# Fitting a nanobody to the loops of a Dyella RidA protein

A surface made of loops poses a mixed chemical problem. Its nonpolar side chains need covering, while its exposed backbone groups need hydrogen-bond partners if water is displaced. The target here, a RidA family protein from Dyella, presents such a surface to a nanobody. All structures and binding effects described here are computed, and none is measured.

Target sequence: MDTIERIQPSSLFTIPGIKAAARVGNLLFVSGQVPLGPTGELVGIGDFRMQAEQVFSNLGAALKAGDSGFDRIIKLTSFFTDIGRDLPAFREVRDRHIASEHATASSAIQVAQLFHPAAWLEVEAVALCGN

Starting nanobody: QVQLQESGGGLVQAGGSLRLSCAASGTDYIIIDMGWYRQAPGKERELVAGITFFGVAKYADSVKGRFTISRDNAKNTVYLQMNSLKPEDTAVYYCAVKAISRKDKRTVSTYWGQGTQVTVSS

Backbone model:
């Protein structure tokens, strides 16, 4: 019988009602990361690259807390408010965190608005965890 | 433009309570952070309490345990419940909000209310 483990690293801002990740068996489901700093402030308003760096930093923290890493991501799902403007910069930031030999399954989608109204990017992941 | 309507100030005896409210209106902006500042005569304006978009509150040390900030996002309204008032709480209280433009989702502006007088008599 698989048990759901709920994971919240202390380095990430805690949003009421959700956890940074959940683990069942060898699968880790990472909540969509937005560019929030550790006190819940939005980092990089008006600056997509700064937002993306914060998002990937948050994603890395959640992966590490779940006994995983960027090299173990199965599927990456990325949400944008303006994908035409921001996809090139997103690719540059993503590629600094995920080496080409660890390329993931991927979706990139434009939406009208993200969880925080000043956020331009949100990224969620499914990853392998443990051995 | 965001327009702010403050209410709830007045004269109160020491130890009493007041509740301030501030309603923000405007269709081209989304309200992010909200807060209350105060300014006593001859002093600089100081933060009293702030509340983030997600409802995380912070307080000046001088008011912790006595004041409670809250917000109603459906009404774009921020409240300050002021209990156990002291004469040193006498000041003009200003509502402030940060708002982001709905059109470009990049431009953030701070808007200030006109202020409401709170006077605490001994």
């Amino acid at each position: 019988m698989d048990t759901i483990e709920r994971i919240q690293p202390s380095s990430l801002f805690t949003i009421p009602g959700i956890k940074a990740a959940a683990r069942v068996g060898n699968l880790l489901f990472v909540s969509g990361q937005v560019p929030l700093g550790p006190t819940g402030e939005l980092v990089g308003i008006g600056d997509f690259r700064m937002q993306a760096e914060q998002v990937f930093s948050n994603l890395g923290a959640a992966l590490k807390a779940g006994d995983s890493g960027f090299d173990r991501i199965i599927k990456l799902t990325s949400f944008f408010t303006d994908i035409g403007r921001d996809l090139p910069a997103f690719r540059e930031v993503r590629d600094r965190h995920i080496a080409s030999e660890h390329a993931t399954a991927s979706s990139a989608i434009q939406v009208a608005q993200l969880f925080h109204p000043a956020a331009w990017l949100e990224v969620e992941a499914v990853a392998l965890c443990g051995n | 433009q965001v327009q702010l309507q403050e209410s709830g100030g007045g004269l109160v005896q020491a130890g009493g309570s007041l509740r301030l409210s501030c309603a923000a209106s405007g269709t081209d902006y989304i309200i992010i952070d909200m807060g209350w500042y105060r300014q006593a005569p001859g002093k600089e304006r100081e933060l009293v309490a702030g509340i983030t978009f997600f409802g995380v509150a912070k307080y000046a040390d001088s008011v912790k345990g006595r004041f409670t900030i809250s917000r109603d996002n459906a009404k774009n309204t921020v409240y300050l419940q002021m209990n156990s008032l002291k004469p040193e709480d006498t000041a003009v209280y200003y509502c402030a909000v940060k708002a982001i433009s709905r059109k470009d989702k990049r431009t953030v502006s701070t808007y200030w209310g006109q202020g409401t007088q709170v006077t605490v008599s001994s």

Numbering runs sequentially along each chain, with no antibody scheme. The binder's CDR1 loop starts against the target's H116 and P117, CDR2 against those residues plus F13, L36 and F115, and CDR3 beside I45, A112, A118 and W120. Replacements are always in the binder. Each variant is compared with the baseline, the best design so far.

## F53Y and K105R

F53 in CDR2 rests against the target's H116 and P117. K105 in CDR3 hydrogen-bonds to the target's A112 backbone and, through its own backbone, to W120.

Predicted binding is stronger, and both replacements enter the baseline. Y53 keeps the old ring's partners. R105 retains the lysine's bonds, lies against Q113, and adds hydrogen bonds to Q113 and the P117 backbone. The binder's R106 also loses a potentially repulsive approach to the target's R85. Arginine's broad guanidinium group can bridge several acceptors, which may explain the gain, though tyrosine could contribute.

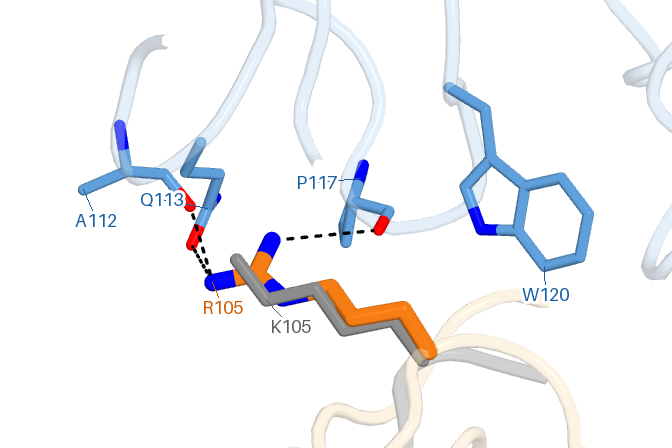
K105R near the target's A112, Q113, P117 and W120, with the old side chain gray, the new one orange and target residues blue. Only one of the repeated predictions is pictured each time, with dashes for its possible hydrogen bonds; the text counts only contacts that most of the models share.

## F54W and R105D

F54 in CDR2 sits among the target's F13, L36, F115 and H116, while R105 makes the bonds just described.

The variant ranks far worse, and the model cannot place it reliably. Aspartate is short and cannot donate arginine's side-chain hydrogen bonds, and tryptophan may crowd the nonpolar cluster. Either could be responsible.

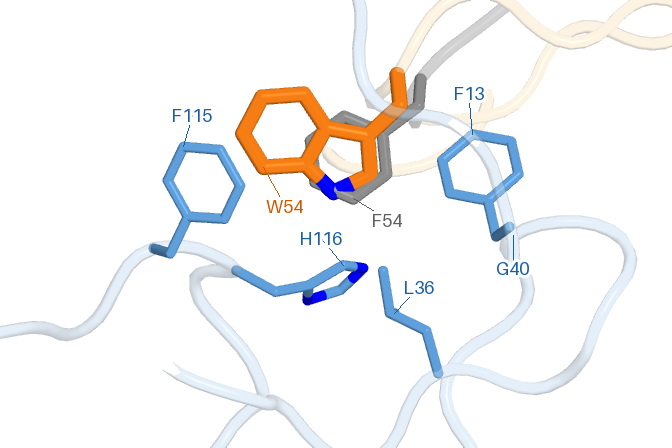
F54W beside the target's F13, L36, F115 and H116.

## F54V and R106Y

F54 again starts in its cluster. R106 in CDR3 now lies against the target's G46 and W120 and hydrogen-bonds to the G46 backbone.

Predicted affinity falls, so the baseline stays. V54 keeps F13 and F115 and reaches G40, but gives up L36 and H116. Y106 still meets G46 and W120, without the hydrogen bond. The cost could come from either position.

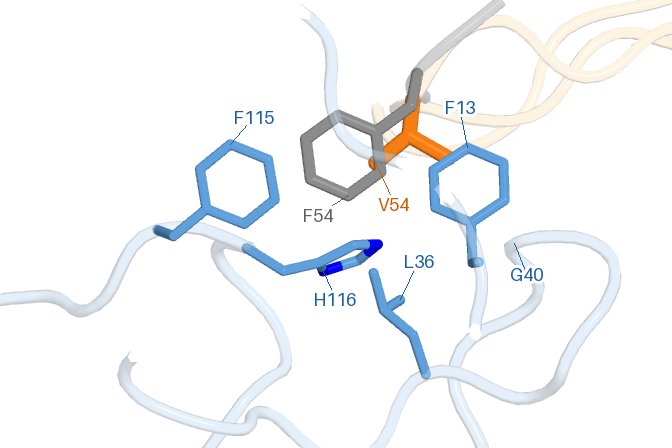
F54V with the target's F13, L36, G40, F115 and H116.

## Y29R, I32L, F54V and V108L

In CDR1, Y29 has no steady target partner and I32 touches the target's H116 and P117. F54 occupies its cluster, and V108 in CDR3 meets the target's I45.

This combination is predicted to be advantageous, and all four replacements carry forward. R29 remains without a steady partner, L32 keeps H116 and P117, V54 meets F13, G40 and F115, and L108 only grazes I45. These contacts do not explain the gain. Since F54V appears in both a weaker and a stronger predicted binder, its own effect is unresolved, but a ring at 54 seems dispensable.

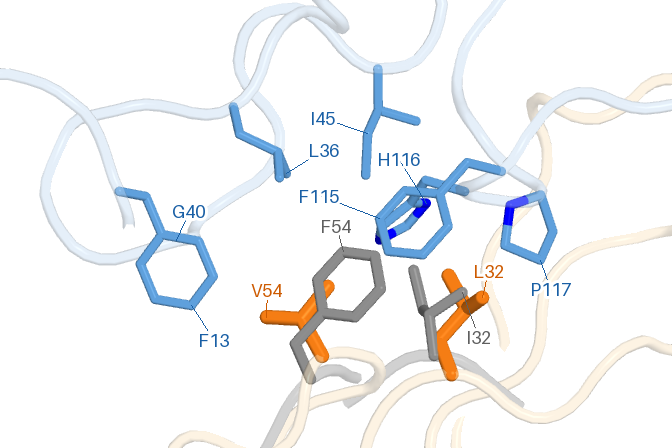
F54V and I32L among the target's F13, G40, F115, H116 and P117.

## R105K and R106L

In the updated baseline, R105 bonds to the target's Q113, P117 backbone and W120. R106 bonds to the G46 backbone and leans on W120.

By the model, this variant is much less likely to bind, and its position is uncertain. Lysine keeps the charge but lacks arginine's spread of donors, and leucine's side chain has none. Disturbing both neighbors together may loosen CDR3.

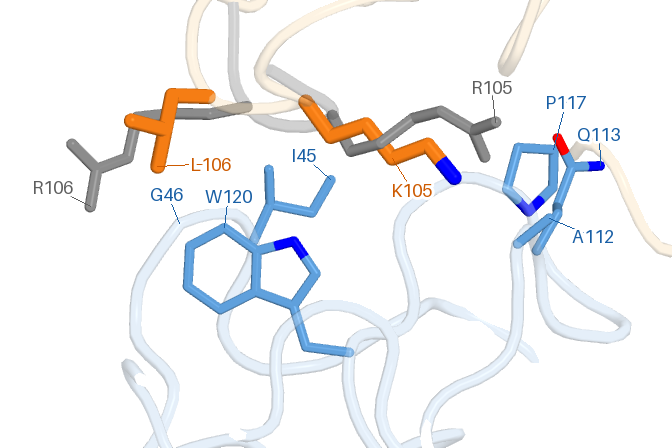
R105K and R106L near the target's G46, Q113, P117 and W120.

## L32V and Y53S

L32 and Y53 both cover the target's H116 and P117.

Predicted binding is far weaker, with no dependable docking arrangement. Both new side chains are shorter, so the pair probably leaves the histidine and proline rings poorly covered.

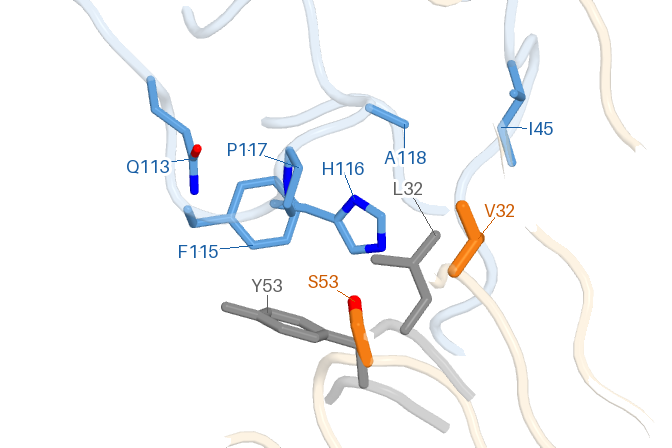
Y53S and L32V around the target's H116 and P117.

## I100Y and R106F

I100 in CDR3 contacts the target's A118, and R106 lies along G46 and W120.

The pair is predicted to be very damaging, and no trustworthy complex emerges. Two rigid rings may be hard to accommodate beside these loops, and phenylalanine cannot replace the bond to G46.

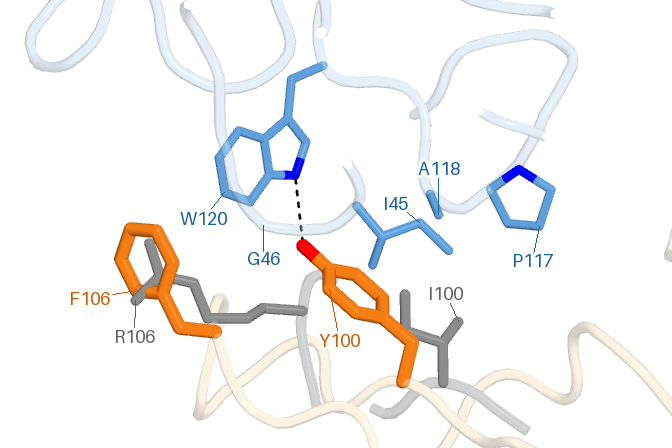
R106F and I100Y near the target's G46, A118 and W120.

## Y53F and R105K

These replacements restore two starting residues. Y53 currently covers the target's H116 and P117, and R105 links Q113, P117 and W120.

The variant ranks worse and is set aside. F53 has the same partners as tyrosine. K105 bonds to the A112 backbone and keeps its backbone link to W120, but loses Q113 and P117, while the binder's R106 again nears the target's R85. This mirrors the first variant, supporting the Y53 and R105 pair in a second background without separating their contributions.

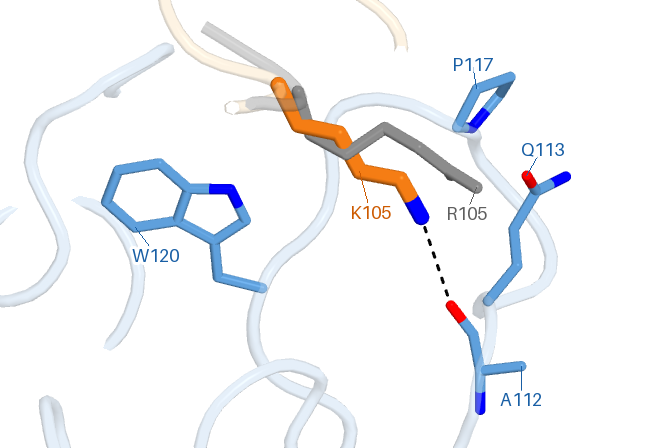
R105K beside the target's A112, Q113, P117 and W120.

## V54A and R105L

V54 touches the target's F13, G40 and F115, and R105 supplies hydrogen bonds to Q113 and the P117 backbone.

Predicted affinity falls sharply, and the binding geometry is unresolved. Alanine offers less nonpolar surface and leucine has no side-chain donors, so two separate parts of the interface may weaken at once.

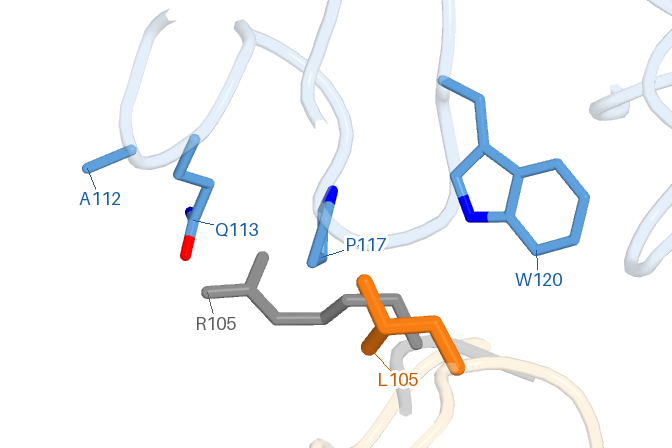
R105L with the target's Q113, P117 and W120.

## Y53E and R106T

Y53 lies over the target's H116 and P117, while R106 reaches G46 and W120.

The model ranks this variant far worse and finds no convincing placement. Glutamate substitutes a charge that is costly to bury for a flat packing surface. Threonine is probably too short to reach the G46 backbone.

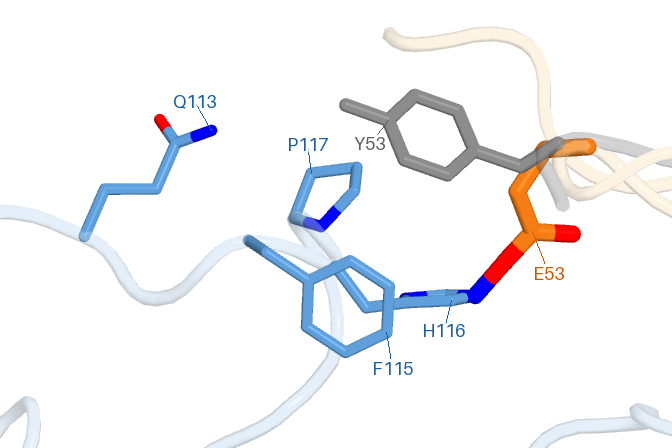
Y53E next to the target's H116 and P117.

## I30W and L32E

Both positions are in CDR1, where I30 touches the target's P117 and L32 touches H116 and P117.

These replacements are predicted to be severely damaging, leaving the binder's location in doubt. Proline offers a carboxylate no hydrogen-bond donor, so glutamate may be a poor neighbor, and tryptophan may be too bulky.

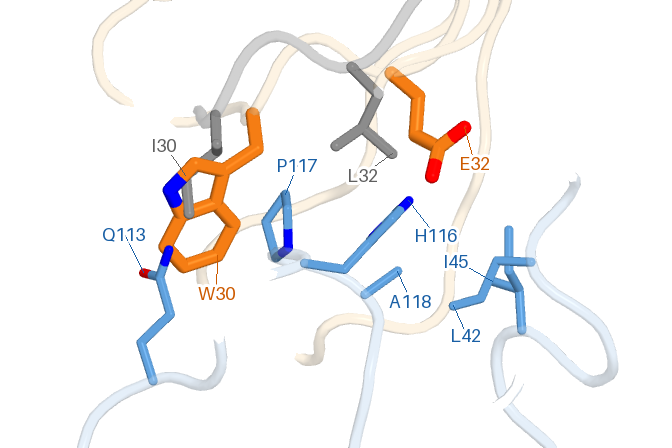
L32E and I30W around the target's H116 and P117.

## Y53K and V54I

In CDR2, Y53 faces the target's H116 and P117, and V54 faces F13, G40 and F115.

Binding becomes much less likely by the model, which settles on no reliable arrangement. Isoleucine adds just one carbon at a position that has accommodated phenylalanine. Trading the ring at 53 for a flexible, charged chain is therefore the likelier cause, though it is not tested alone.

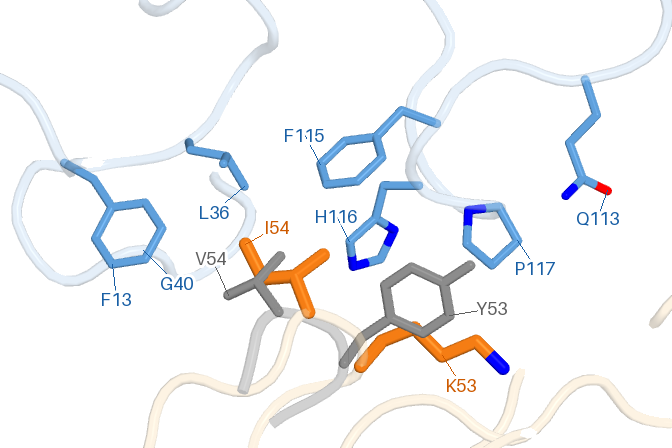
V54I and Y53K near the target's F13, F115, H116 and P117.

## I100T and D104L

In CDR3, I100 rests on the target's A118, and D104 only brushes W120.

Predicted binding is much weaker, and no credible pose is available to inspect. Threonine makes a nonpolar contact smaller and more polar. Removing aspartate might also alter the loop's shape, which target contacts alone would not reveal.

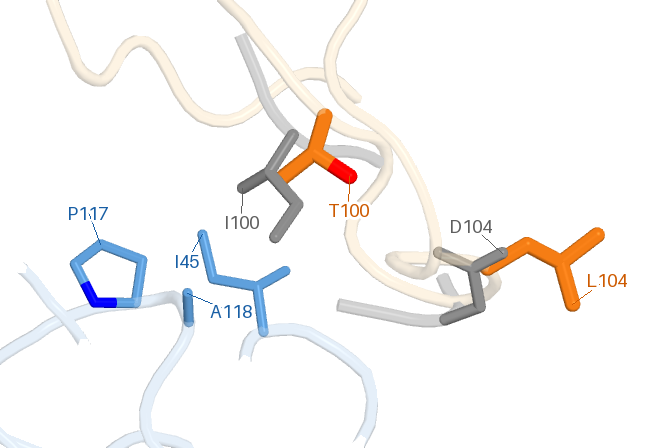
D104L and I100T, laid onto the earlier design's pose, near the target's I45, P117 and A118.

## I30F and R105Y

I30 meets the target's P117 from CDR1, while R105 bonds to its backbone and to Q113 from CDR3.

The result ranks far below the baseline, without a well-defined complex. Tyrosine's lone hydroxyl is unlikely to reproduce arginine's bridging, and phenylalanine may fit poorly beside the proline.

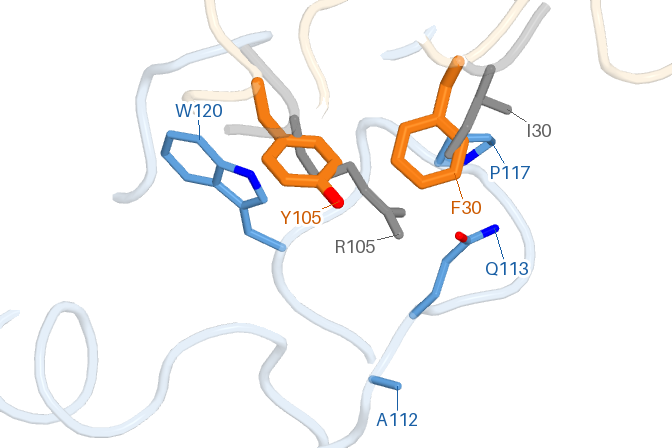
R105Y and I30F beside the target's Q113, P117 and W120.

## Y53E and R106H

Y53 covers the target's H116 and P117, and R106 contacts G46 and W120.

Predicted affinity drops steeply, and the docking is again uncertain. Y53E has now fared badly alongside two different residues at 106. That casts suspicion on glutamate, although both variants also lose R106.

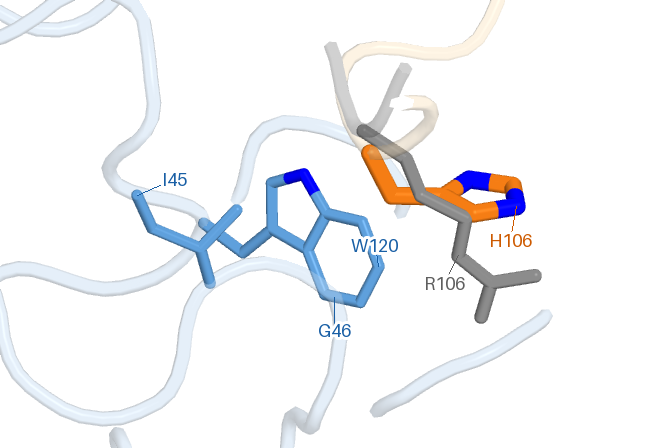
R106H near the target's I45, G46 and W120.

## I30M and R105I

I30 sits against the target's P117, and R105 bridges Q113 and the P117 backbone.

The pair is predicted to be highly damaging, and the model gives no firm placement. Methionine preserves nonpolar character, whereas isoleucine removes all side-chain donors. The loss at 105 is the more plausible cause, consistent with every other departure from arginine there.

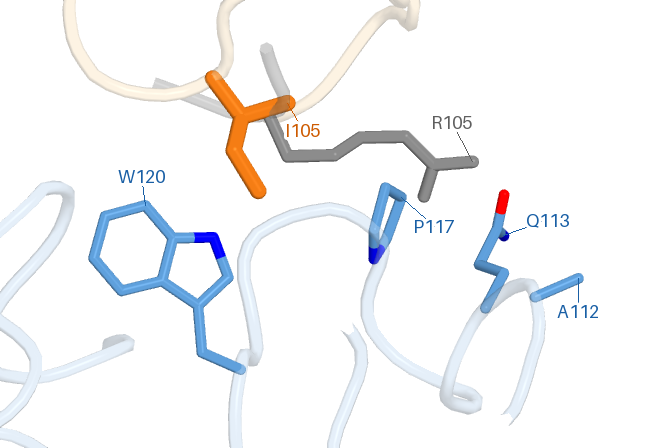
R105I with the target's Q113, P117 and W120.

## V56G and R106A

V56 in CDR2 presses against the target's F13. R106 bonds to the G46 backbone and lies against G46 and W120.

Predicted binding is far stronger, and this variant becomes the baseline. G56 only skims F13 and T39, and A106 keeps just W120. Elsewhere, the binder's T52 gains contact with the target's G40 and a hydrogen bond to its backbone, and V54 reaches L36. R105 no longer lies against Q113 but keeps the hydrogen bond.

Smaller side chains may let CDR2 settle closer, though neither replacement can be credited alone. The bond to G46 is evidently dispensable here, so its loss need not explain the earlier setbacks involving 106.

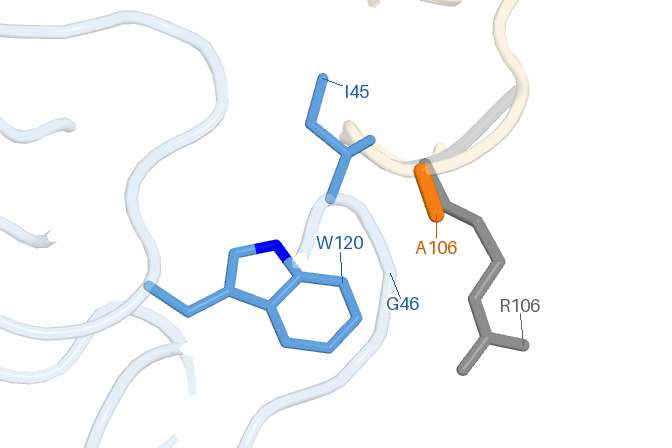
R106A beside the target's I45, G46 and W120.

## The resulting design

The V56G and R106A variant is the best overall, also carrying Y29R, I32L, F53Y, F54V, K105R and V108L. It ranks far better than the starting nanobody, although its predicted interface is only moderately confident.

Final nanobody: QVQLQESGGGLVQAGGSLRLSCAASGTDRIILDMGWYRQAPGKERELVAGITYVGGAKYADSVKGRFTISRDNAKNTVYLQMNSLKPEDTAVYYCAVKAISRKDRATLSTYWGQGTQVTVSS

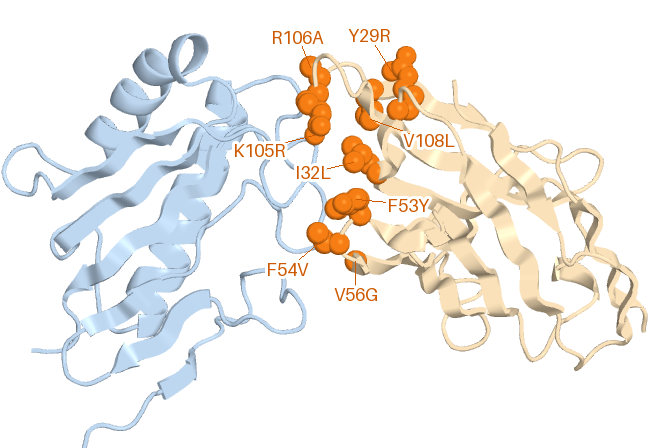
The whole final complex, with the target pale blue, the binder pale orange and side chains that differ from the start as orange spheres.

## What this target wants from a binder

The predictions favor nonpolar cover for the target's H116 and P117, supplied by the binder's I30, L32 and an aromatic ring at 53, with tyrosine in the best design. They favor arginine at 105, bonding to Q113 and the P117 backbone while its own backbone engages W120.

Around these, the binder's V54 meets the target's F13, L36, G40 and F115, and T52 bonds to the G40 backbone. Aliphatic I100 and L108 cover A118 and I45. Glycine at 56 and alanine at 106 are favored as a pair, apparently leaving room for a closer fit.

The predictions argue against replacing R105, putting charge at 32 or 53, shrinking those two together, or adding large rings at 30 or 100. Because every variant changes several residues, these preferences are inferences from combinations, and whether any design really binds remains unknown.